The surface that this nanobody covers on an MPN domain-containing protein from Bacillota is formed mainly by two helices and the loops that follow them. It offers nonpolar side chains, a few charges and some exposed backbone. All structures here are computed, and every shift in binding is a prediction, not a measurement.

Target sequence: MGVADSSSKKKPGGVHQGHRQRVKQEFMARGLAGMPDHRALELLLFFSIPQGDVNPLAHELVEQFGSLAGVFNATREQLLAVKGIGENTATLIHLMPALAGRYLEERSSFEGQLTDSWHFKELLMPLFFGARNEMVYVVCMDGKQKLISCRKLGEGVPDQVEVTGRQVVEAALACGATRVALAHNHVSGIAMCSAQDVHTTKYLAQLLRQVGVCLVDHFVIAEDEMVSMRESGYLTV

Starting nanobody: QLQLVESGGGLVQAGGSMRLSCAASRNIDSYLMGWHRQAPGKQRELVAKIYRTKTEYADSVKGRFTISRDNTKNTVYLQMNSLKVEDTAVYYCAAFDLEELQLYWGQGTQVTVSS

In silico complex, binder last:
């Protein structure tokens, strides 16, 4: 009976143990960049489901809820209805966006002086990741350029988001900002300051100055690029 | 036609206190209200502003001046404490209308702080 005993053996760290280690190492080397949704979920599930192959469950979650974001937005009831999801896993899935929100709030407070373009890039780029529409954000700051809040002012179809002077001024005043920055994206994938963008920005800067608010910059974002109007020479502070 | 009328100015000794009032001719609930001042030979500068419950102050007056408002009286106040000779100026009430994006000014009231 030597055939059955030799063919049934598994090495220490088996296929499942080696796979988990490889996924963890992929994350440690490259973060989540380029990792498909089911692989990112698989990695998360390792921490609530200590043994076994969780790849099929990760695929099922993405299939049922449409995306990584869909999984995180699912109700506790919806998650628990999935075979293989227990209380610990449902709690972990809900914990992720809650902790991310607290982290972003605390990181903004800790790193809060937005004095260089890379500070703004770190704050703003995540807000536009995966965007299918043009969006406009206002970054509200105090006199030391410490972040007070970052607010979406509008979202439209490509090429057609509208933001009024009233909206910008009211947003700045409501949070007590003395300095603001604007940001919007181009869905076409080109981070360029259009003549219309520059014209509108100069008008808004003049309007904000009348109420004691400084427009310090306007950023244009496309895919993984961000262009500063101030650094491009279109806007002076 | 929003009208703003300042009162309460005058002569005060350094270290003293004074309260300015700004009466508006209509409801000011939705306005940004503020006080500016202009010393002789200087540019007009923002002193304090209030929008809803949010207040902001110039650095030179923080901790000494307090802006407040009474919406039932359509009136904005500037309480000025620990006055310095450098606070001598004409003080102007201002209102910014968010609907029209228009700035309105009062006529100003003189505050003189003597040593």

Residues are numbered sequentially along each chain, not by an antibody scheme. Each variant is compared with the reference, the best design so far, which at first is the starting nanobody.

K54L, in the binder's CDR2, leaves predicted affinity about the same. Leucine lies against target A174 and C175 just as lysine does, suggesting that the charge matters little here. K54 stays.

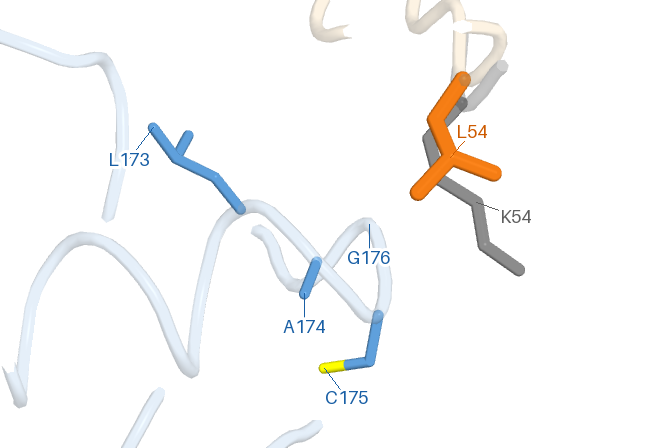
K54L beside target L173, A174, C175 and G176, with the old side chain in gray, the new one in orange and target residues in blue. Dashes in these pictures mark polar contacts in a single prediction; the text follows the consensus of the predictions, so the two can differ.

E56N, also in CDR2, is expected to enhance affinity greatly. Glutamate only grazes target G176 and T178, whereas asparagine forms a hydrogen bond to the G176 backbone. A neutral amide, able to donate as well as accept, probably suits this loop better than a carboxylate. Binder K49 also gains a bond to the target G212 backbone, although binder Y51 loses its bond to target E170. This variant becomes the reference.

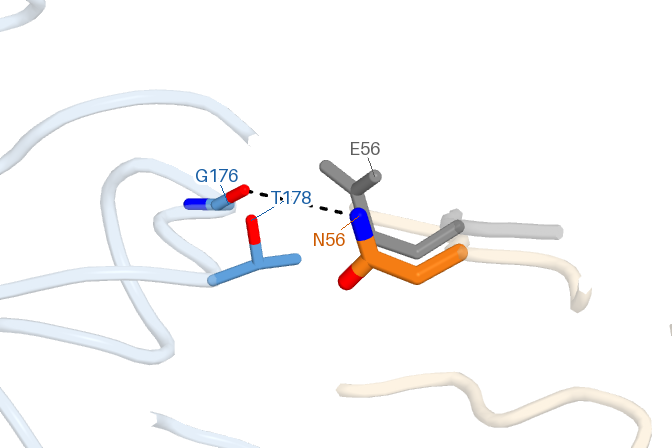
E56N beside target G176 and T178.

With L98Y, in CDR3, predicted affinity is far lower. Leucine rests against target E170, but the tyrosine variant has no reliable modelled position on the target. The ring may be too bulky to lie against this helix.

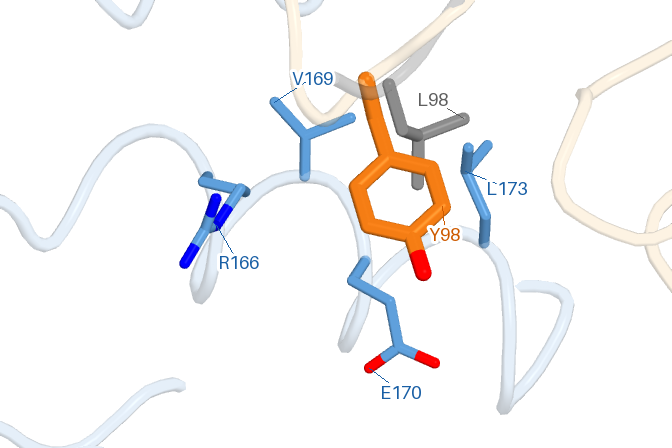
L98Y near target R166, V169, E170 and L173.

K49R, in CDR2, makes little difference to predicted binding. Lysine bonds to the backbone of target V211 and G212. Arginine keeps the first bond, exchanges the second for one to the A177 backbone and touches L173, while binder Y51 regains its bond to target E170. The new contacts bring no clear advantage, so the reference keeps lysine.

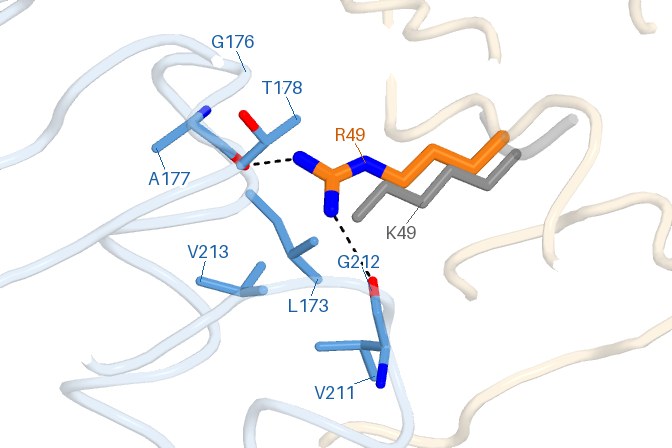
K49R among target L173, A177, V211 and G212.

F96W, in CDR3, is predicted to diminish binding sharply. Phenylalanine meets target L207 and V211, a nonpolar pair well suited to its ring. Tryptophan keeps V211 but trades L207 for the polar Q210, and binder L101 loses touch with target G165. The larger ring may disturb how the loop sits.

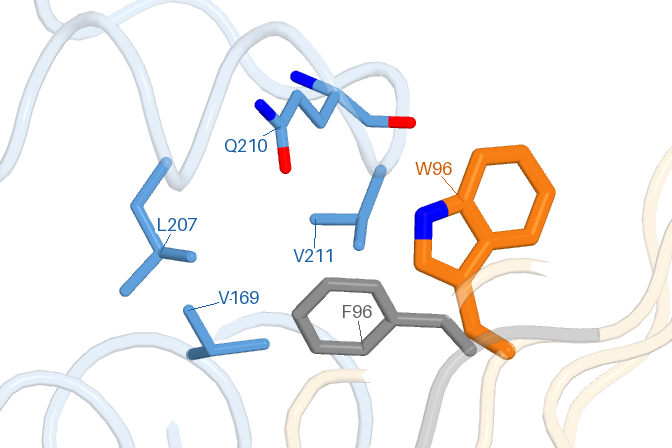
F96W near target V169, L207, Q210 and V211.

L32K, in CDR1, makes the nanobody much less likely to bind, by the model. Leucine spans target L173 and V211, and with lysine no dependable complex emerges. Placing a charge between two hydrophobic side chains is a likely cost.

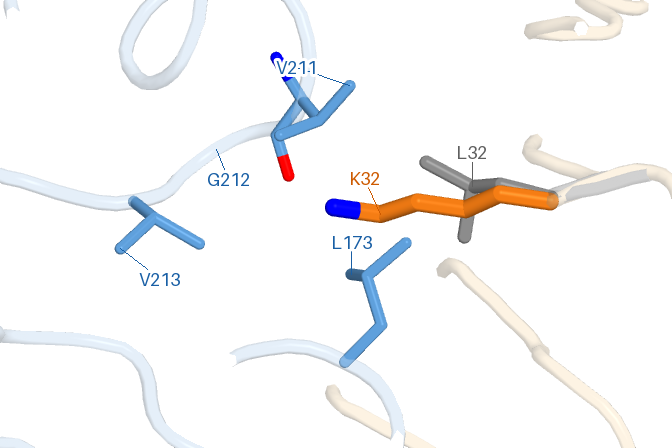
L32K laid onto the earlier design's pose, near target L173 and V211.

Y51R, in CDR2, is expected to reduce affinity severely. The tyrosine ring covers target L173 and A174, while the arginine variant cannot be placed with confidence. A flexible, charged chain is presumably a poor cover for this patch, even with the target's acidic E170 nearby.

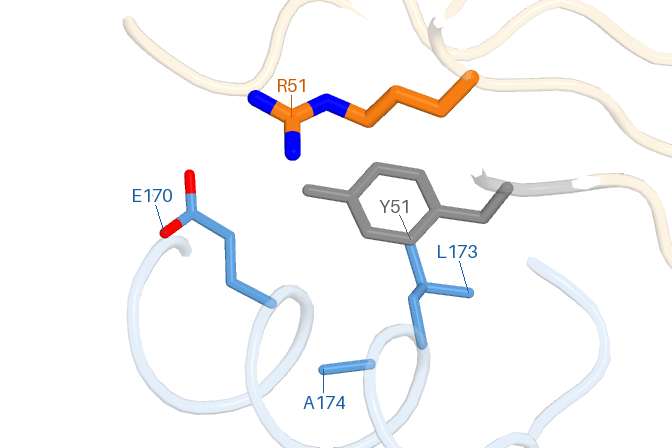
Y51R beside target E170, L173 and A174.

Predicted affinity falls steeply with L98Q. Leucine's contact with target E170 gives way to an uncertain binding arrangement. Because glutamine is close to leucine in size, bulk alone seems an incomplete explanation at this position, and nonpolar character probably counts too.

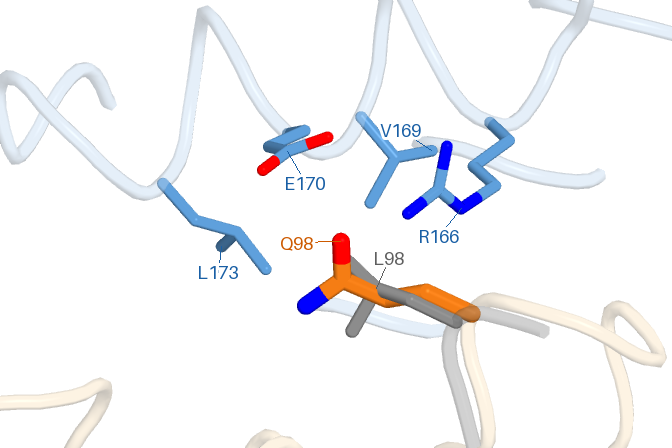
L98Q near target R166, V169, E170 and L173.

Y51I is predicted to diminish binding greatly. Isoleucine could in principle match tyrosine's nonpolar partners, target L173 and A174, yet the model finds no convincing fit. Hydrophobicity apparently cannot replace the reach and flat face of the ring.

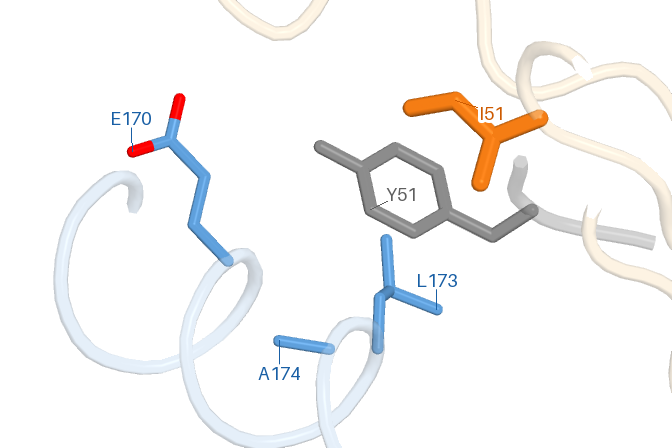
Y51I beside target E170, L173 and A174.

With L32S, predicted affinity is higher. Serine keeps leucine's contact with target L173 and gives up V211. Binder F96 gains contacts with target V169 and Q210, while binder K49 loses its bond to target G212. A small side chain here may let its neighbours settle more favorably against the helices. The change joins E56N in the reference.

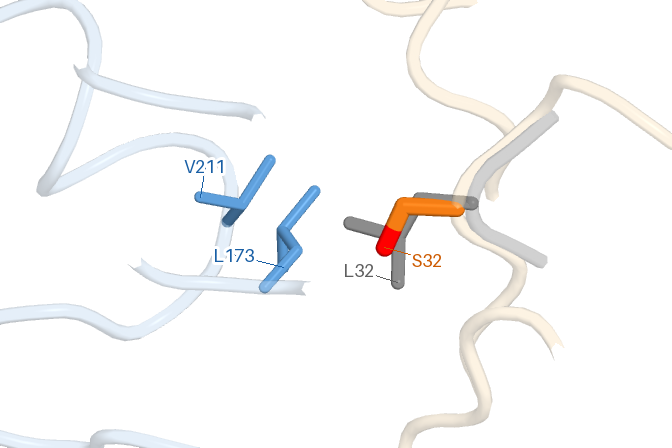
L32S beside target L173 and V211.

K49R, now made on the reference carrying S32, is predicted to boost binding. Lysine here bonds only to the target V211 backbone. Arginine bonds to the backbones of both A177 and V211 and lies against L173 and V211, linking the two segments of the site. The same change was neutral with L32, so its value depends on position 32, perhaps because serine leaves room for the broad guanidinium group. R49 is carried forward.

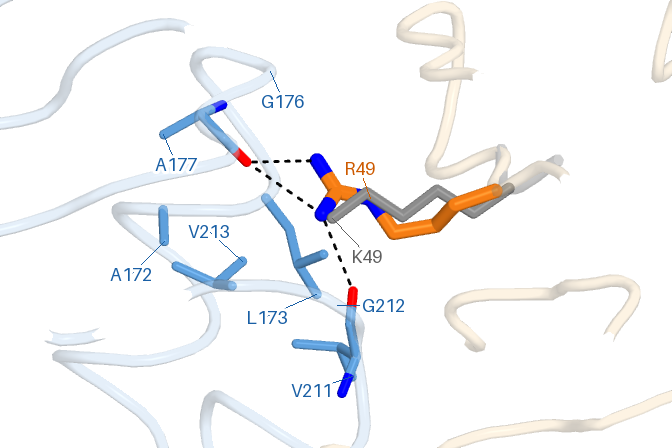
K49R among target L173, A177, V211 and G212.

S32V is expected to reduce affinity. Valine adds target V211 to serine's contact with L173, but binder Y51 loses target A174 and binder F96 loses target V169. The local gain seems to come at the expense of both aromatic residues.

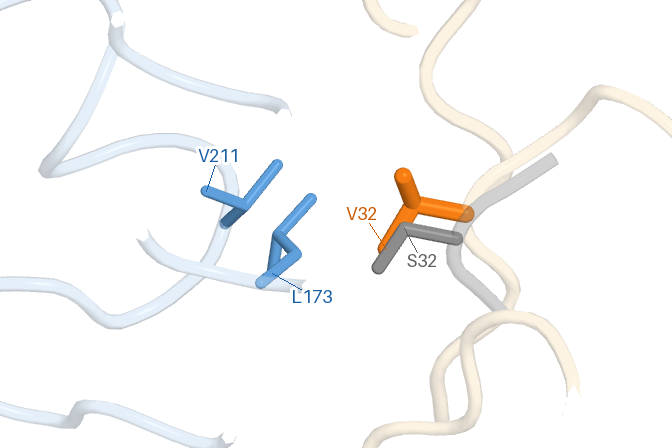
S32V beside target L173 and V211.

The Y51L variant is far less likely to bind, by the model. In the current reference, tyrosine bonds to target E170 and lies along E170, L173 and A174. Leucine retains only L173, and binder S32 and N56 lose contact with target L173 and T178, respectively. Tyrosine's combination of a ring and a polar tip appears hard to replace.

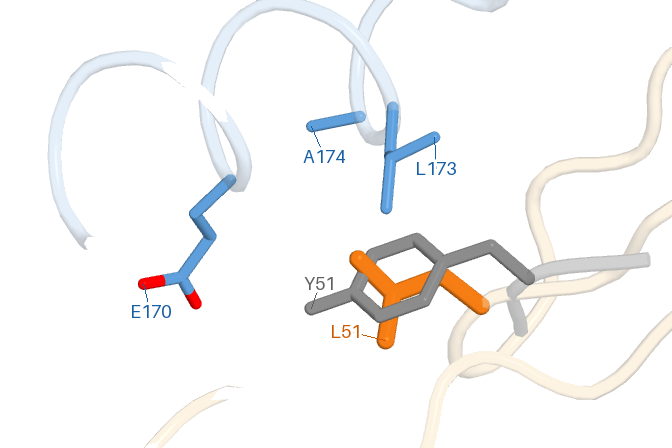
Y51L beside target E170, L173 and A174.

When F96W is made alongside S32 and R49, predicted affinity is lower. Tryptophan keeps phenylalanine's contacts with target V169, Q210 and V211, adds L207 and forms a hydrogen bond to Q210. These local gains do not explain the result. The cost may lie elsewhere, since binder N56 loses target T178 and binder L98 exchanges target V169 for R166.

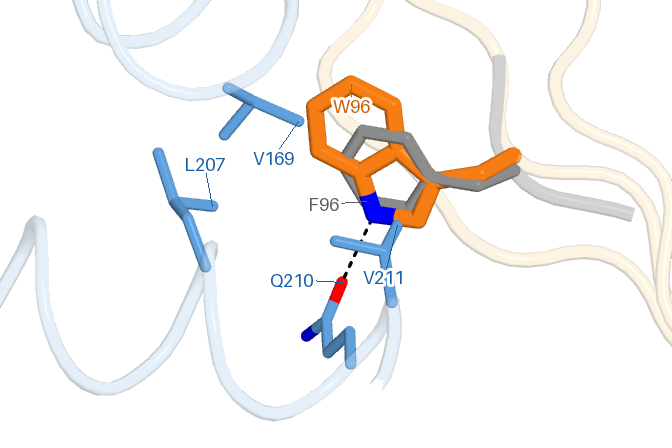
F96W near target V169, L207, Q210 and V211.

S32F is predicted to diminish binding. Phenylalanine reaches target V211 as well as serine's partner L173, but binder R49 loses its own contact with L173. This fits the idea that larger residues at position 32 compete with their neighbours for space.

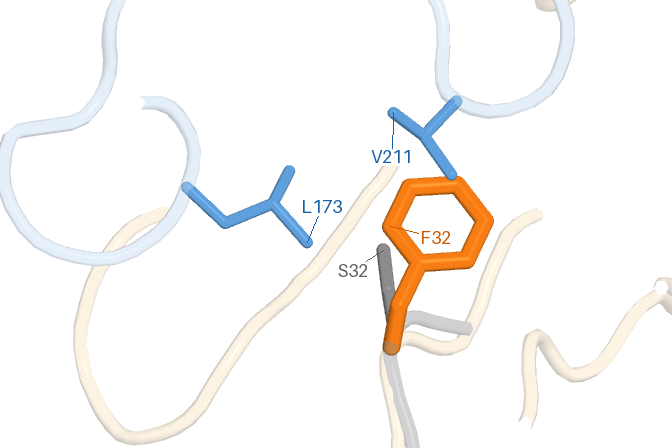
S32F beside target L173 and V211.

L98D is expected to reduce affinity greatly. Leucine now sits against target V169, E170 and L173, whereas aspartate only brushes R166, V169 and E170. Binder Y51 also loses its bond to E170. Lost nonpolar contact and repulsion from that glutamate are both plausible causes.

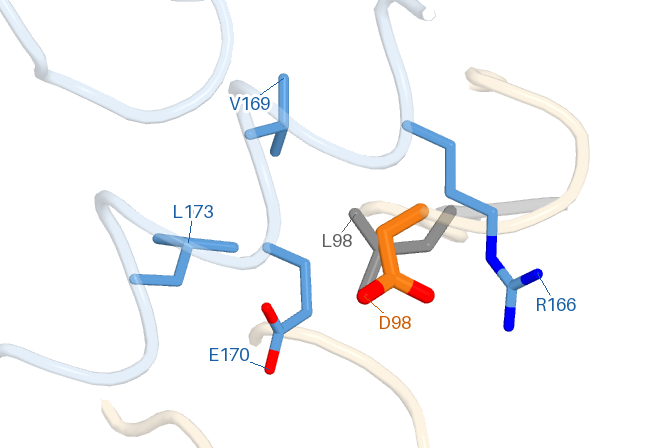
L98D near target R166, V169, E170 and L173.

The best design of the series is L32S/K49R/E56N. Its predicted affinity is far higher than that of the starting nanobody, and its interface is modelled with confidence.

Final nanobody: QLQLVESGGGLVQAGGSMRLSCAASRNIDSYSMGWHRQAPGKQRELVARIYRTKTNYADSVKGRFTISRDNTKNTVYLQMNSLKVEDTAVYYCAAFDLEELQLYWGQGTQVTVSS

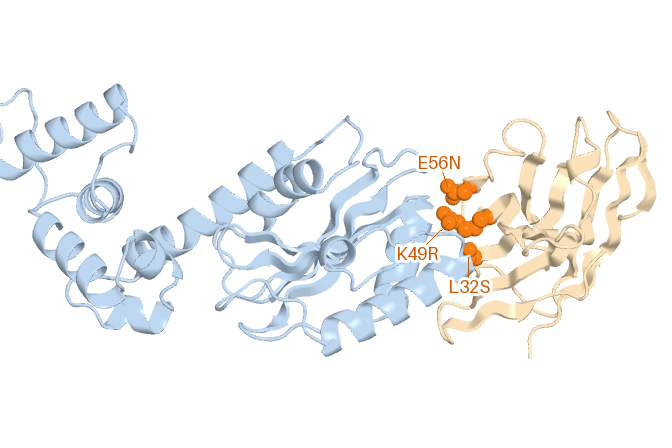
The final complex, with the target in pale blue, the binder in pale orange and the side chains of L32S/K49R/E56N as orange spheres.

Against this target, the predictions favor a binder that covers the helical surface around target V169, L173, A174 and V211 with well-fitted side chains: tyrosine at binder position 51, phenylalanine at 96 and leucine at 98. They also favor hydrogen bonds to exposed loop backbone, from a neutral asparagine at 56 to target G176 and from arginine at 49 to target A177 and V211, with the arginine helping once position 32 is a small serine. Binder E99 forms a salt bridge with target R166, though no variant tests its worth, and position 54 accepts lysine or leucine.

The changes to avoid, by the model, are a larger residue at 32, loss of the tyrosine at 51, tryptophan at 96, and a polar, acidic or bulkier residue at 98. Extra contacts at one position do not ensure higher predicted affinity, especially when neighbouring residues lose theirs.